# A nanobody against a stress-response A/B barrel protein

Target, a stress-response A/B barrel domain-containing protein from Rhodospirillales (possibly one domain of it): MAKIAHIVLLGWTAAATDAQQQTCADALAALVGRIPGLVSYSGGPQMSPEPAGSGIDFGFTMIFADAAARDAYLPHPEHQRVIHEAIAPILRTVQVLDYALAD

Starting nanobody: QVQLQESGGGSVQAGGSLTLSCAASGYTYTLLITGWFRQAPGKENEGVAAIRKYTGETTYADSVKGRFTISRDNAKDTVYLRMNSLKPEDTAIYYCASDTDVEKWLGSYAYWGQGTQVTVSS

Modelled complex:
Amino acid sequence: MAKIAHIVLLGWTAAATDAQQQTCADALAALVGRIPGLVSYSGGPQMSPEPAGSGIDFGFTMIFADAAARDAYLPHPEHQRVIHEAIAPILRTVQVLDYALAD
Amino acid sequence: QVQLQESGGGSVQAGGSLTLSCAASGYTYTLLITGWFRQAPGKENEGVAAIRKYTGETTYADSVKGRFTISRDNAKDTVYLRMNSLKPEDTAIYYCASDTDVEKWLGSYAYWGQGTQVTVSS
């Protein structure tokens, strides 16, 4: 079964503080080890000099062991808690791209 | 894919009430705001009300404030428009719509239902 890259691009509301943004980043990173089949996490704030990222303030990549692990993550209570407690209070917009990793 | 299905339209006398429902199905995780829009005969489409999925914040067009209430049942992934004190001017096709940007409010949305007719007789 192929591993899955789950890439998420987030835009924040104008009222989002640096502390709230850092809390969100920390909460996402902490999901590693709490979500079955979540192999790795990498994420960070937008730092591109190119204008193509208009409205994108933060991005992350999660690698899942397979598609079943990715599917179980979406409704997982720990993921939902992070959404409601850390992401949603500052979230403006979201975009998602998933693809299978080559072996 | 995302599908939005309206229900609850119909005919009612002026002063009456109706409640519209919008059930979302498919991949709905990134739908962050849902709204009701309407188009009366010979008029442009106009935003009526919108509600943010996670915060519950709402907005209303001035023409419906105090008469219409938008609400959301997150467990059912369903949004409601409770319409009270209906006027003949409220006669329109009502559309449910949803978007991935919470700041769209009563602006242009990416995902649309097929619409439900509301007719208010004087």
């Amino acid at each position: 079964m192929a591993k899955i890259a789950h890439i998420v691009l987030l835009g924040w509301t104008a009222a989002a503080t640096d502390a709230q943004q850092q809390t969100c980043a920390d909460a996402l990173a902490a999901l590693v080890g709490r979500i079955p089949g979540l192999v790795s996490y990498s994420g960070g704030p937008q730092m591109s000099p190119e204008p193509a990222g208009s409205g994108i303030d933060f991005g992350f990549t999660m690698i899942f062991a397979d598609a079943a692990a990715r599917d179980a993550y979406l409704p997982h209570p720990e993921h939902q808690r992070v959404i409601h407690e850390a992401i949603a209070p500052i979230l403006r917009t979201v975009q998602v791209l998933d693809y299978a990793l080559a072996d | 894919q995302v599908q939005l299905q309206e229900s609850g339209g119909g005919s009612v006398q002026a002063g009456g009430s109706l409640t519209l429902s919008c059930a979302a199905s498919g991949y709905t995780y990134t739908l962050l705001i849902t709204g009701w829009f309407r188009q009366a005969p010979g008029k442009e489409n106009e935003g009526v009300a919108a509600i943010r999925k996670y915060t519950g914040e709402t907005t209303y067009a001035d023409s419906v404030k105090g008469r219409f209430t938008i609400s959301r049942d997150n467990a059912k992934d369903t949004v409601y428009l409770r319409m009270n004190s209906l006027k003949p001017e409220d006669t329109a096709i009502y559309y449910c719509a949803s978007d991935t940007d919470v700041e769209k409010w009563l602006g242009s949305y990416a995902y649309w239902g097929q619409g439900t007719q509301v007719t208010v007789s004087s």

The site combines a target strand running from Arg92 to Val96 with the helical residues Leu74, Ile83 and His84 and the loop residues Ala88 and Leu91. The nanobody meets it with Tyr29, Thr30 and Leu32 in CDR1, Tyr54 in CDR2, and Thr100 through Glu103 in CDR3. Residues are numbered sequentially along each chain, not by an antibody scheme.

All structures and binding outcomes here are computed, and none is measured. Each candidate is made from the best design so far, called the template, and compared with it.

## The strand and the neighboring helix

L32N, in CDR1, makes a far poorer predicted binder. The original leucine rests against the target's Leu91, Thr93 and Val94, whereas the asparagine variant yields no reliable model of the complex. A polar amide probably suits this largely nonpolar patch badly, since it would give up water with few partners in return.

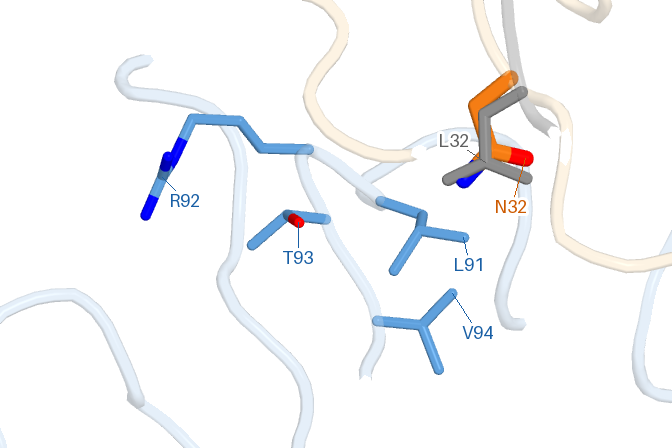
L32N beside Leu91, Arg92, Thr93 and Val94, with the old side chain in gray, the new one in orange and target residues in blue. The close-ups each come from a single predicted structure, whose polar contacts are dashed; the description keeps to bonds found in a majority of the models.

With T100N, in CDR3, predicted binding is improved. The threonine hydrogen bonds to the target's Thr93 through its own backbone, while the asparagine bonds to the backbone of the target's Val94. An amide can both donate and accept hydrogen bonds, which plausibly makes it a good partner for the exposed edge of a strand. This candidate becomes the template.

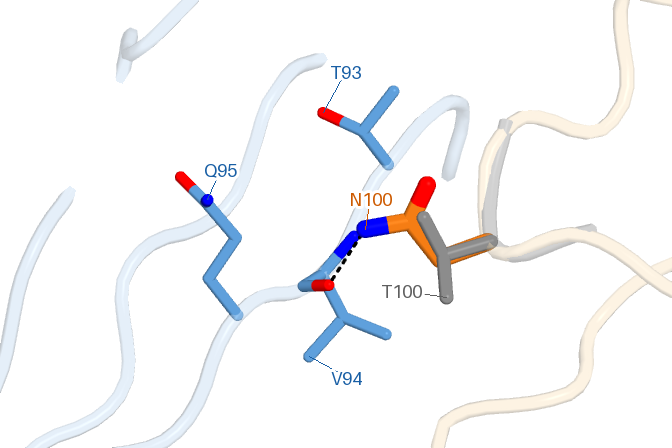
T100N and the target's Thr93, Val94 and Gln95.

Y54I, in CDR2, ranks much lower. Tyrosine lies across the target's Ile83, His84 and Ala88, and isoleucine keeps the last two but loses Ile83. The likely lesson is that being hydrophobic is not enough here: the shorter, branched side chain cannot cover the surface that a ring does.

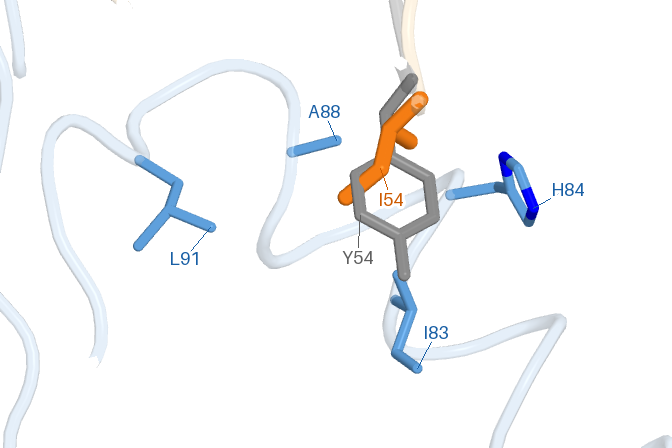
Y54I and the target's Ile83, His84, Ala88 and Leu91.

The combination of Y27L, Y29R and Y54T is predicted to bind far more weakly. In the template, Tyr27 grazes the target's Val96, Tyr29 rests on Leu74, and Tyr54 covers the helix around His84. The candidate has no dependable docked structure. Losing the ring at position 54 is a reasonable suspect, given Y54I, but the mutations cannot be judged separately.

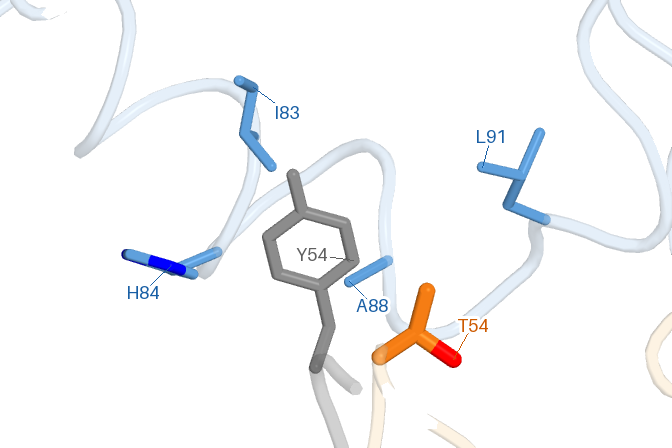
Y54T and the target's Ile83, His84, Ala88 and Leu91.

## CDR3 along Arg92 to Val94

Predicted binding is sharply reduced by Y27L, D101N and V102L together. Beforehand, the nanobody's Asp101 forms a salt bridge with the target's Arg92 and touches Thr93, while Val102 lies against Arg92 and pairs with it backbone to backbone. Afterward, no arrangement is modelled with confidence. Asparagine keeps the shape of aspartate without its charge, which may matter, although the mutations at 27 and 102 could also contribute.

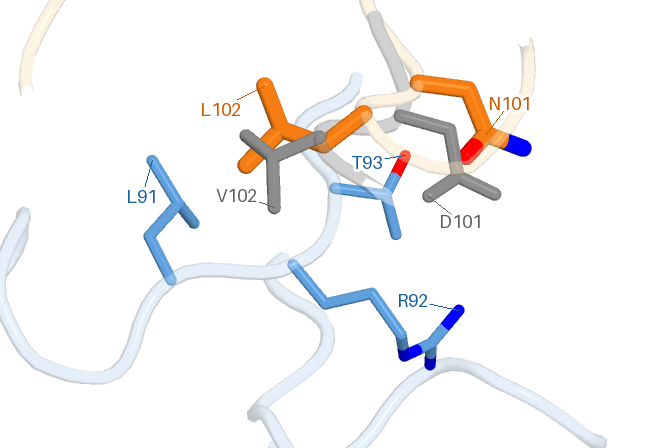
V102L and D101N beside the target's Leu91, Arg92 and Thr93.

D101G alone gives a much poorer predicted binder. Glycine only brushes the target's Arg92 and Thr93, and the salt bridge from this position disappears. The nanobody's Tyr27 gains contact with the target's Leu74, but that does not compensate. Asp101 therefore appears important, whether through its charge, its packing or the restraint it gives the loop compared with a flexible glycine.

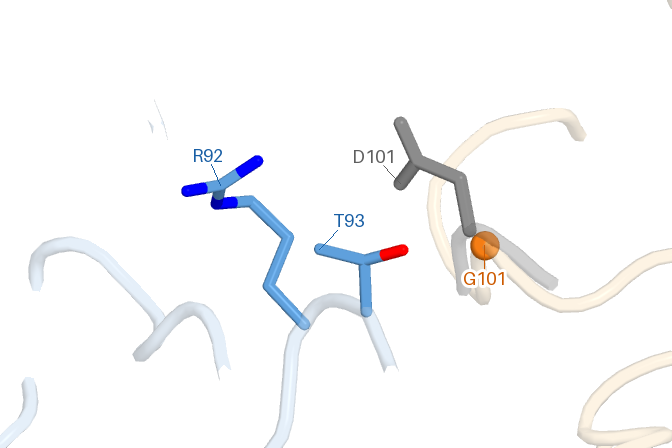
D101G and the target's Arg92 and Thr93.

N100L ranks well below the template. The hydrogen bond to the backbone of the target's Val94 is lost, and leucine instead makes the backbone bond to Thr93 seen with the original threonine. Leucine is close to asparagine in size but has no polar side-chain atoms, which supports the idea that the amide is what suits this spot.

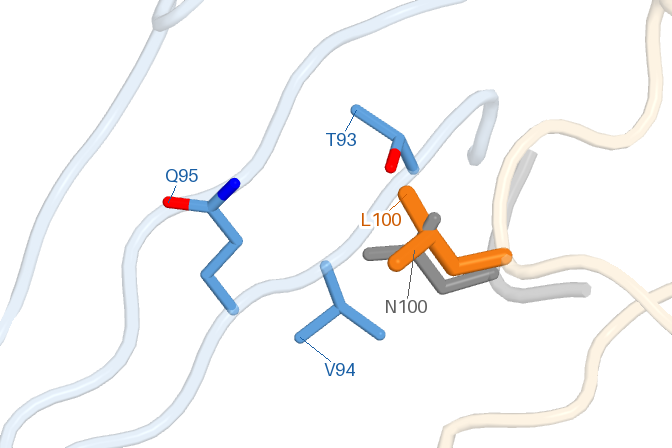
N100L and the target's Thr93, Val94 and Gln95.

## CDR1 and the surface around Val94 and Val96

A candidate carrying Y29F, T30W and N100T is predicted to bind much more weakly. Phe29 keeps the target's Leu74 and adds Pro75 and Gln80. Trp30 reaches Ile83, Leu91 and Val94, where the template's threonine touches Val94 and Val96, and the nanobody's Tyr27 picks up Leu74.

In CDR3, however, position 100 swaps its bond to Val94 for the earlier one to Thr93, Asp101 stops packing against Arg92, and Glu103 loses its salt bridge to that arginine. Undoing T100N probably explains part of the drop, and the bulky tryptophan may disturb the fit. Broader CDR1 contact evidently does not guarantee a better prediction.

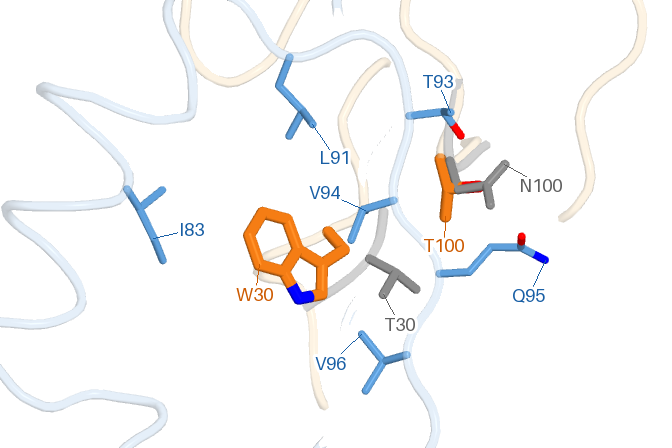
T30W and N100T beside the target's Ile83, Leu91 and Thr93 through Val96.

T30N is a poorer predicted binder, though by a smaller margin. Threonine sits against the target's Val94 and Val96, while asparagine keeps only a glancing contact with Val94. Those valines presumably favor threonine's compact branch and methyl group over a polar amide.

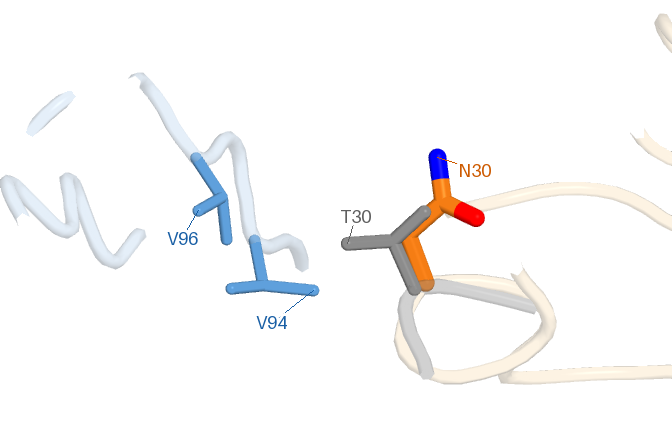
T30N and the target's Val94 and Val96.

Y27G leaves predicted binding essentially unchanged. The tyrosine only skims the target's Val96, and glycine has no consistent contact with the target. The ring seems to contribute little in this template. With no gain from the mutation, Tyr27 stays.

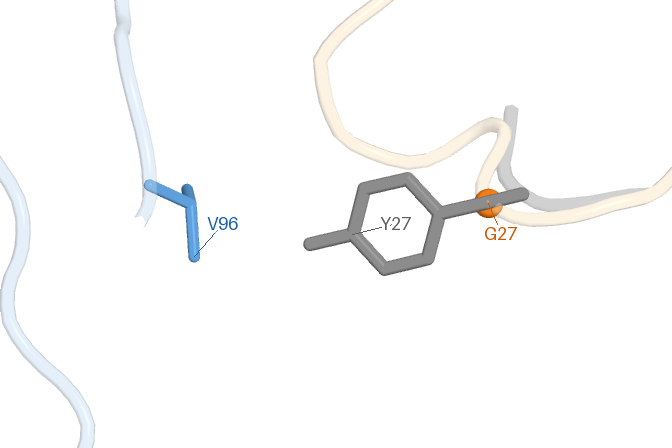
Y27G and the target's Val96.

## The CDR3 anchor and its flanking loops

Together, T30L, D101K and E103Y rank far lower. They replace the threonine lying on the target's Val94 and Val96, along with both acids that form salt bridges to Arg92, and no trustworthy complex emerges. Putting a positive lysine beside that arginine while removing both negative charges is a likely cause, though no single mutation can be assigned the loss.

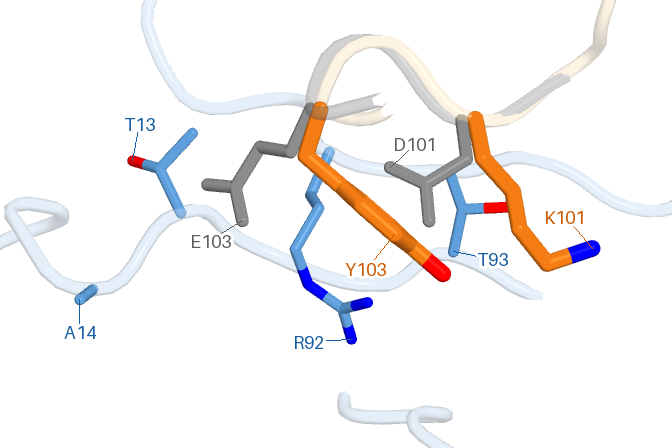
D101K and E103Y beside the target's Thr13, Ala14, Arg92 and Thr93.

With Y29R, N100G and V102I, predicted binding is greatly reduced. The nanobody shifts on the target, and Arg29 makes only faint contact with Leu74 and Val94, where tyrosine rested on Leu74. Gly100 loses the hydrogen bond to Val94 and merely skirts Arg92, Thr93 and Val94. Ile102 preserves valine's packing and backbone bond with Arg92, so suspicion falls more on the other two mutations, although this candidate cannot separate them.

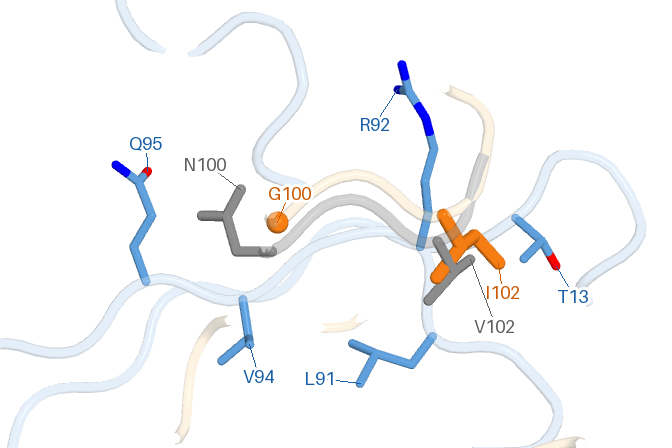
V102I and N100G beside the target's Thr13, Leu91, Arg92, Val94 and Gln95.

Y27F, Y54F and D101Y combine to give a far poorer predicted binder. Phe27 loses the light contact with the target's Val96, while Phe54 retains Ile83, His84 and Ala88. Tyr101 still lies against Arg92 and Thr93 but cannot form a salt bridge, and the nanobody's Glu103 loses its bridge too. The missing charge pairs are the most plausible explanation, in line with D101G. Whether phenylalanine alone would serve at position 54 remains open.

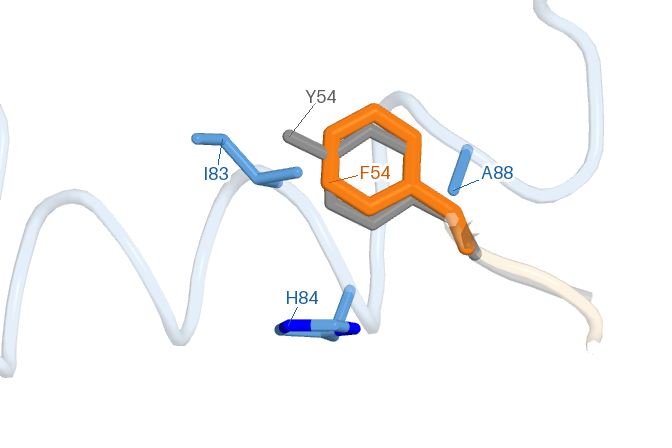
Y54F and the target's Ile83, His84 and Ala88.

The set T30F, N100I and E103Y is predicted to bind far more weakly. It puts larger, less polar side chains in place of the contacts with the target's Val94 and Val96, the hydrogen bond to the Val94 backbone, and one salt bridge to Arg92. No convincing docked model results. Losing the amide at 100 echoes N100L, but crowding at 30 or the lost charge at 103 may matter as well.

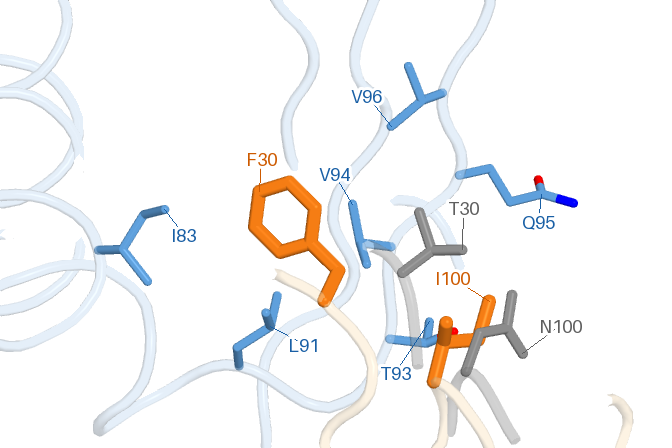
T30F and N100I beside the target's Ile83, Leu91 and Thr93 through Val96.

## CDR1 packing and its neighbors

Y29Q, T30V and L32I together rank higher. Gln29 keeps the target's Leu74 and also reaches Val96. Val30 lies on Gln95 and Val96, where threonine touched Val94 and Val96, and Ile32 holds the same Leu91, Thr93 and Val94 patch as leucine.

Valine has threonine's shape with a methyl in place of the hydroxyl, and isoleucine keeps position 32 nonpolar, so CDR1 may fit the strand more snugly. The gain belongs to the trio, since none is tested alone. This candidate becomes the template.

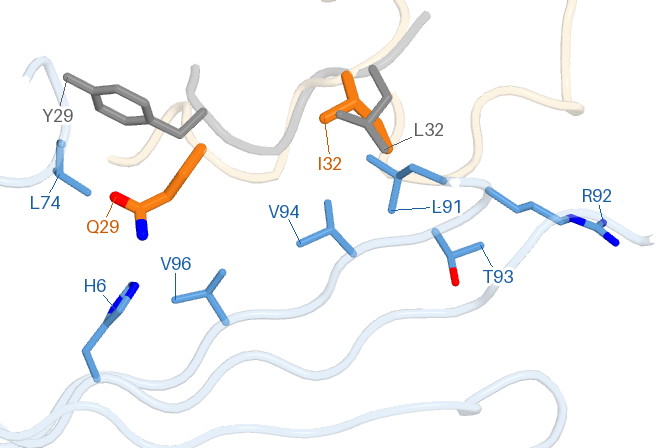
L32I and Y29Q beside the target's His6, Leu74, Leu91 through Val94, and Val96.

Adding V30M, Y54S and D101E sharply reduces predicted binding. The template's contacts at these positions are with the target's Gln95 and Val96, the Ile83, His84 and Ala88 patch, and Arg92 and Thr93, respectively. The candidate cannot be placed reliably. Serine is probably too small to replace the ring at 54, and methionine and glutamate both lengthen their side chains. The result does not show whether glutamate alone could replace Asp101.

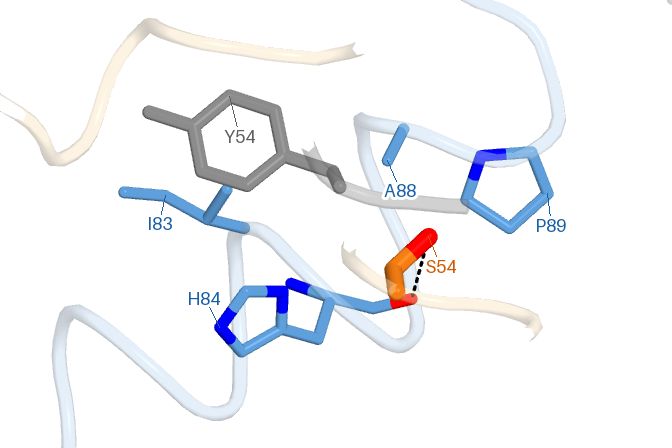
Y54S and the target's Ile83, His84, Ala88 and Pro89.

## What the target favors

The best design carries Y29Q, T30V, L32I and T100N. It ranks far above the starting nanobody, and its predicted interface is of moderate confidence.

Its sequence: QVQLQESGGGSVQAGGSLTLSCAASGYTQVLIITGWFRQAPGKENEGVAAIRKYTGETTYADSVKGRFTISRDNAKDTVYLRMNSLKPEDTAIYYCASDNDVEKWLGSYAYWGQGTQVTVSS

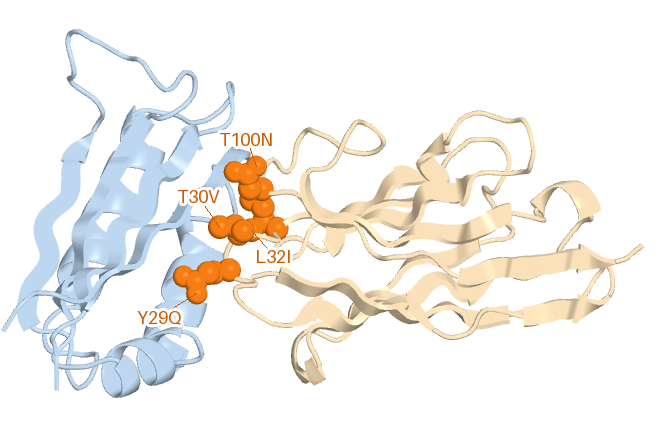
The whole final complex, with the target in pale blue, the nanobody in pale orange and side chains that differ from the start as orange spheres.

The predictions favor a CDR3 that makes polar contacts along the target's strand. In the final model, Asn100 bonds to the Val94 backbone through both its side chain and its main chain, Val102 pairs with the Arg92 backbone, and Asp101 and Glu103 form salt bridges with Arg92. Single mutations support an amide at 100 and an acid at 101, while the case for Val102 and Glu103 rests mainly on their contacts.

Around that anchor, the models favor a compact, branched side chain at nanobody position 30 near the target's Val96, leucine or isoleucine at 32 against Leu91, Thr93 and Val94, and tyrosine at 54 across Ile83, His84 and Ala88. Position 29 can reach Leu74 with tyrosine or glutamine. Tyr27 is dispensable in the earlier template, but in the final model it rests on the target's Val96 and hydrogen bonds to Asp98, so that tolerance may not carry over.

The predictions argue against asparagine at 30 or 32, leucine at 100, removing the acid at 101, and giving up the ring at 54. Large side chains at 30 appear only in combinations that rank much lower, so they too call for caution.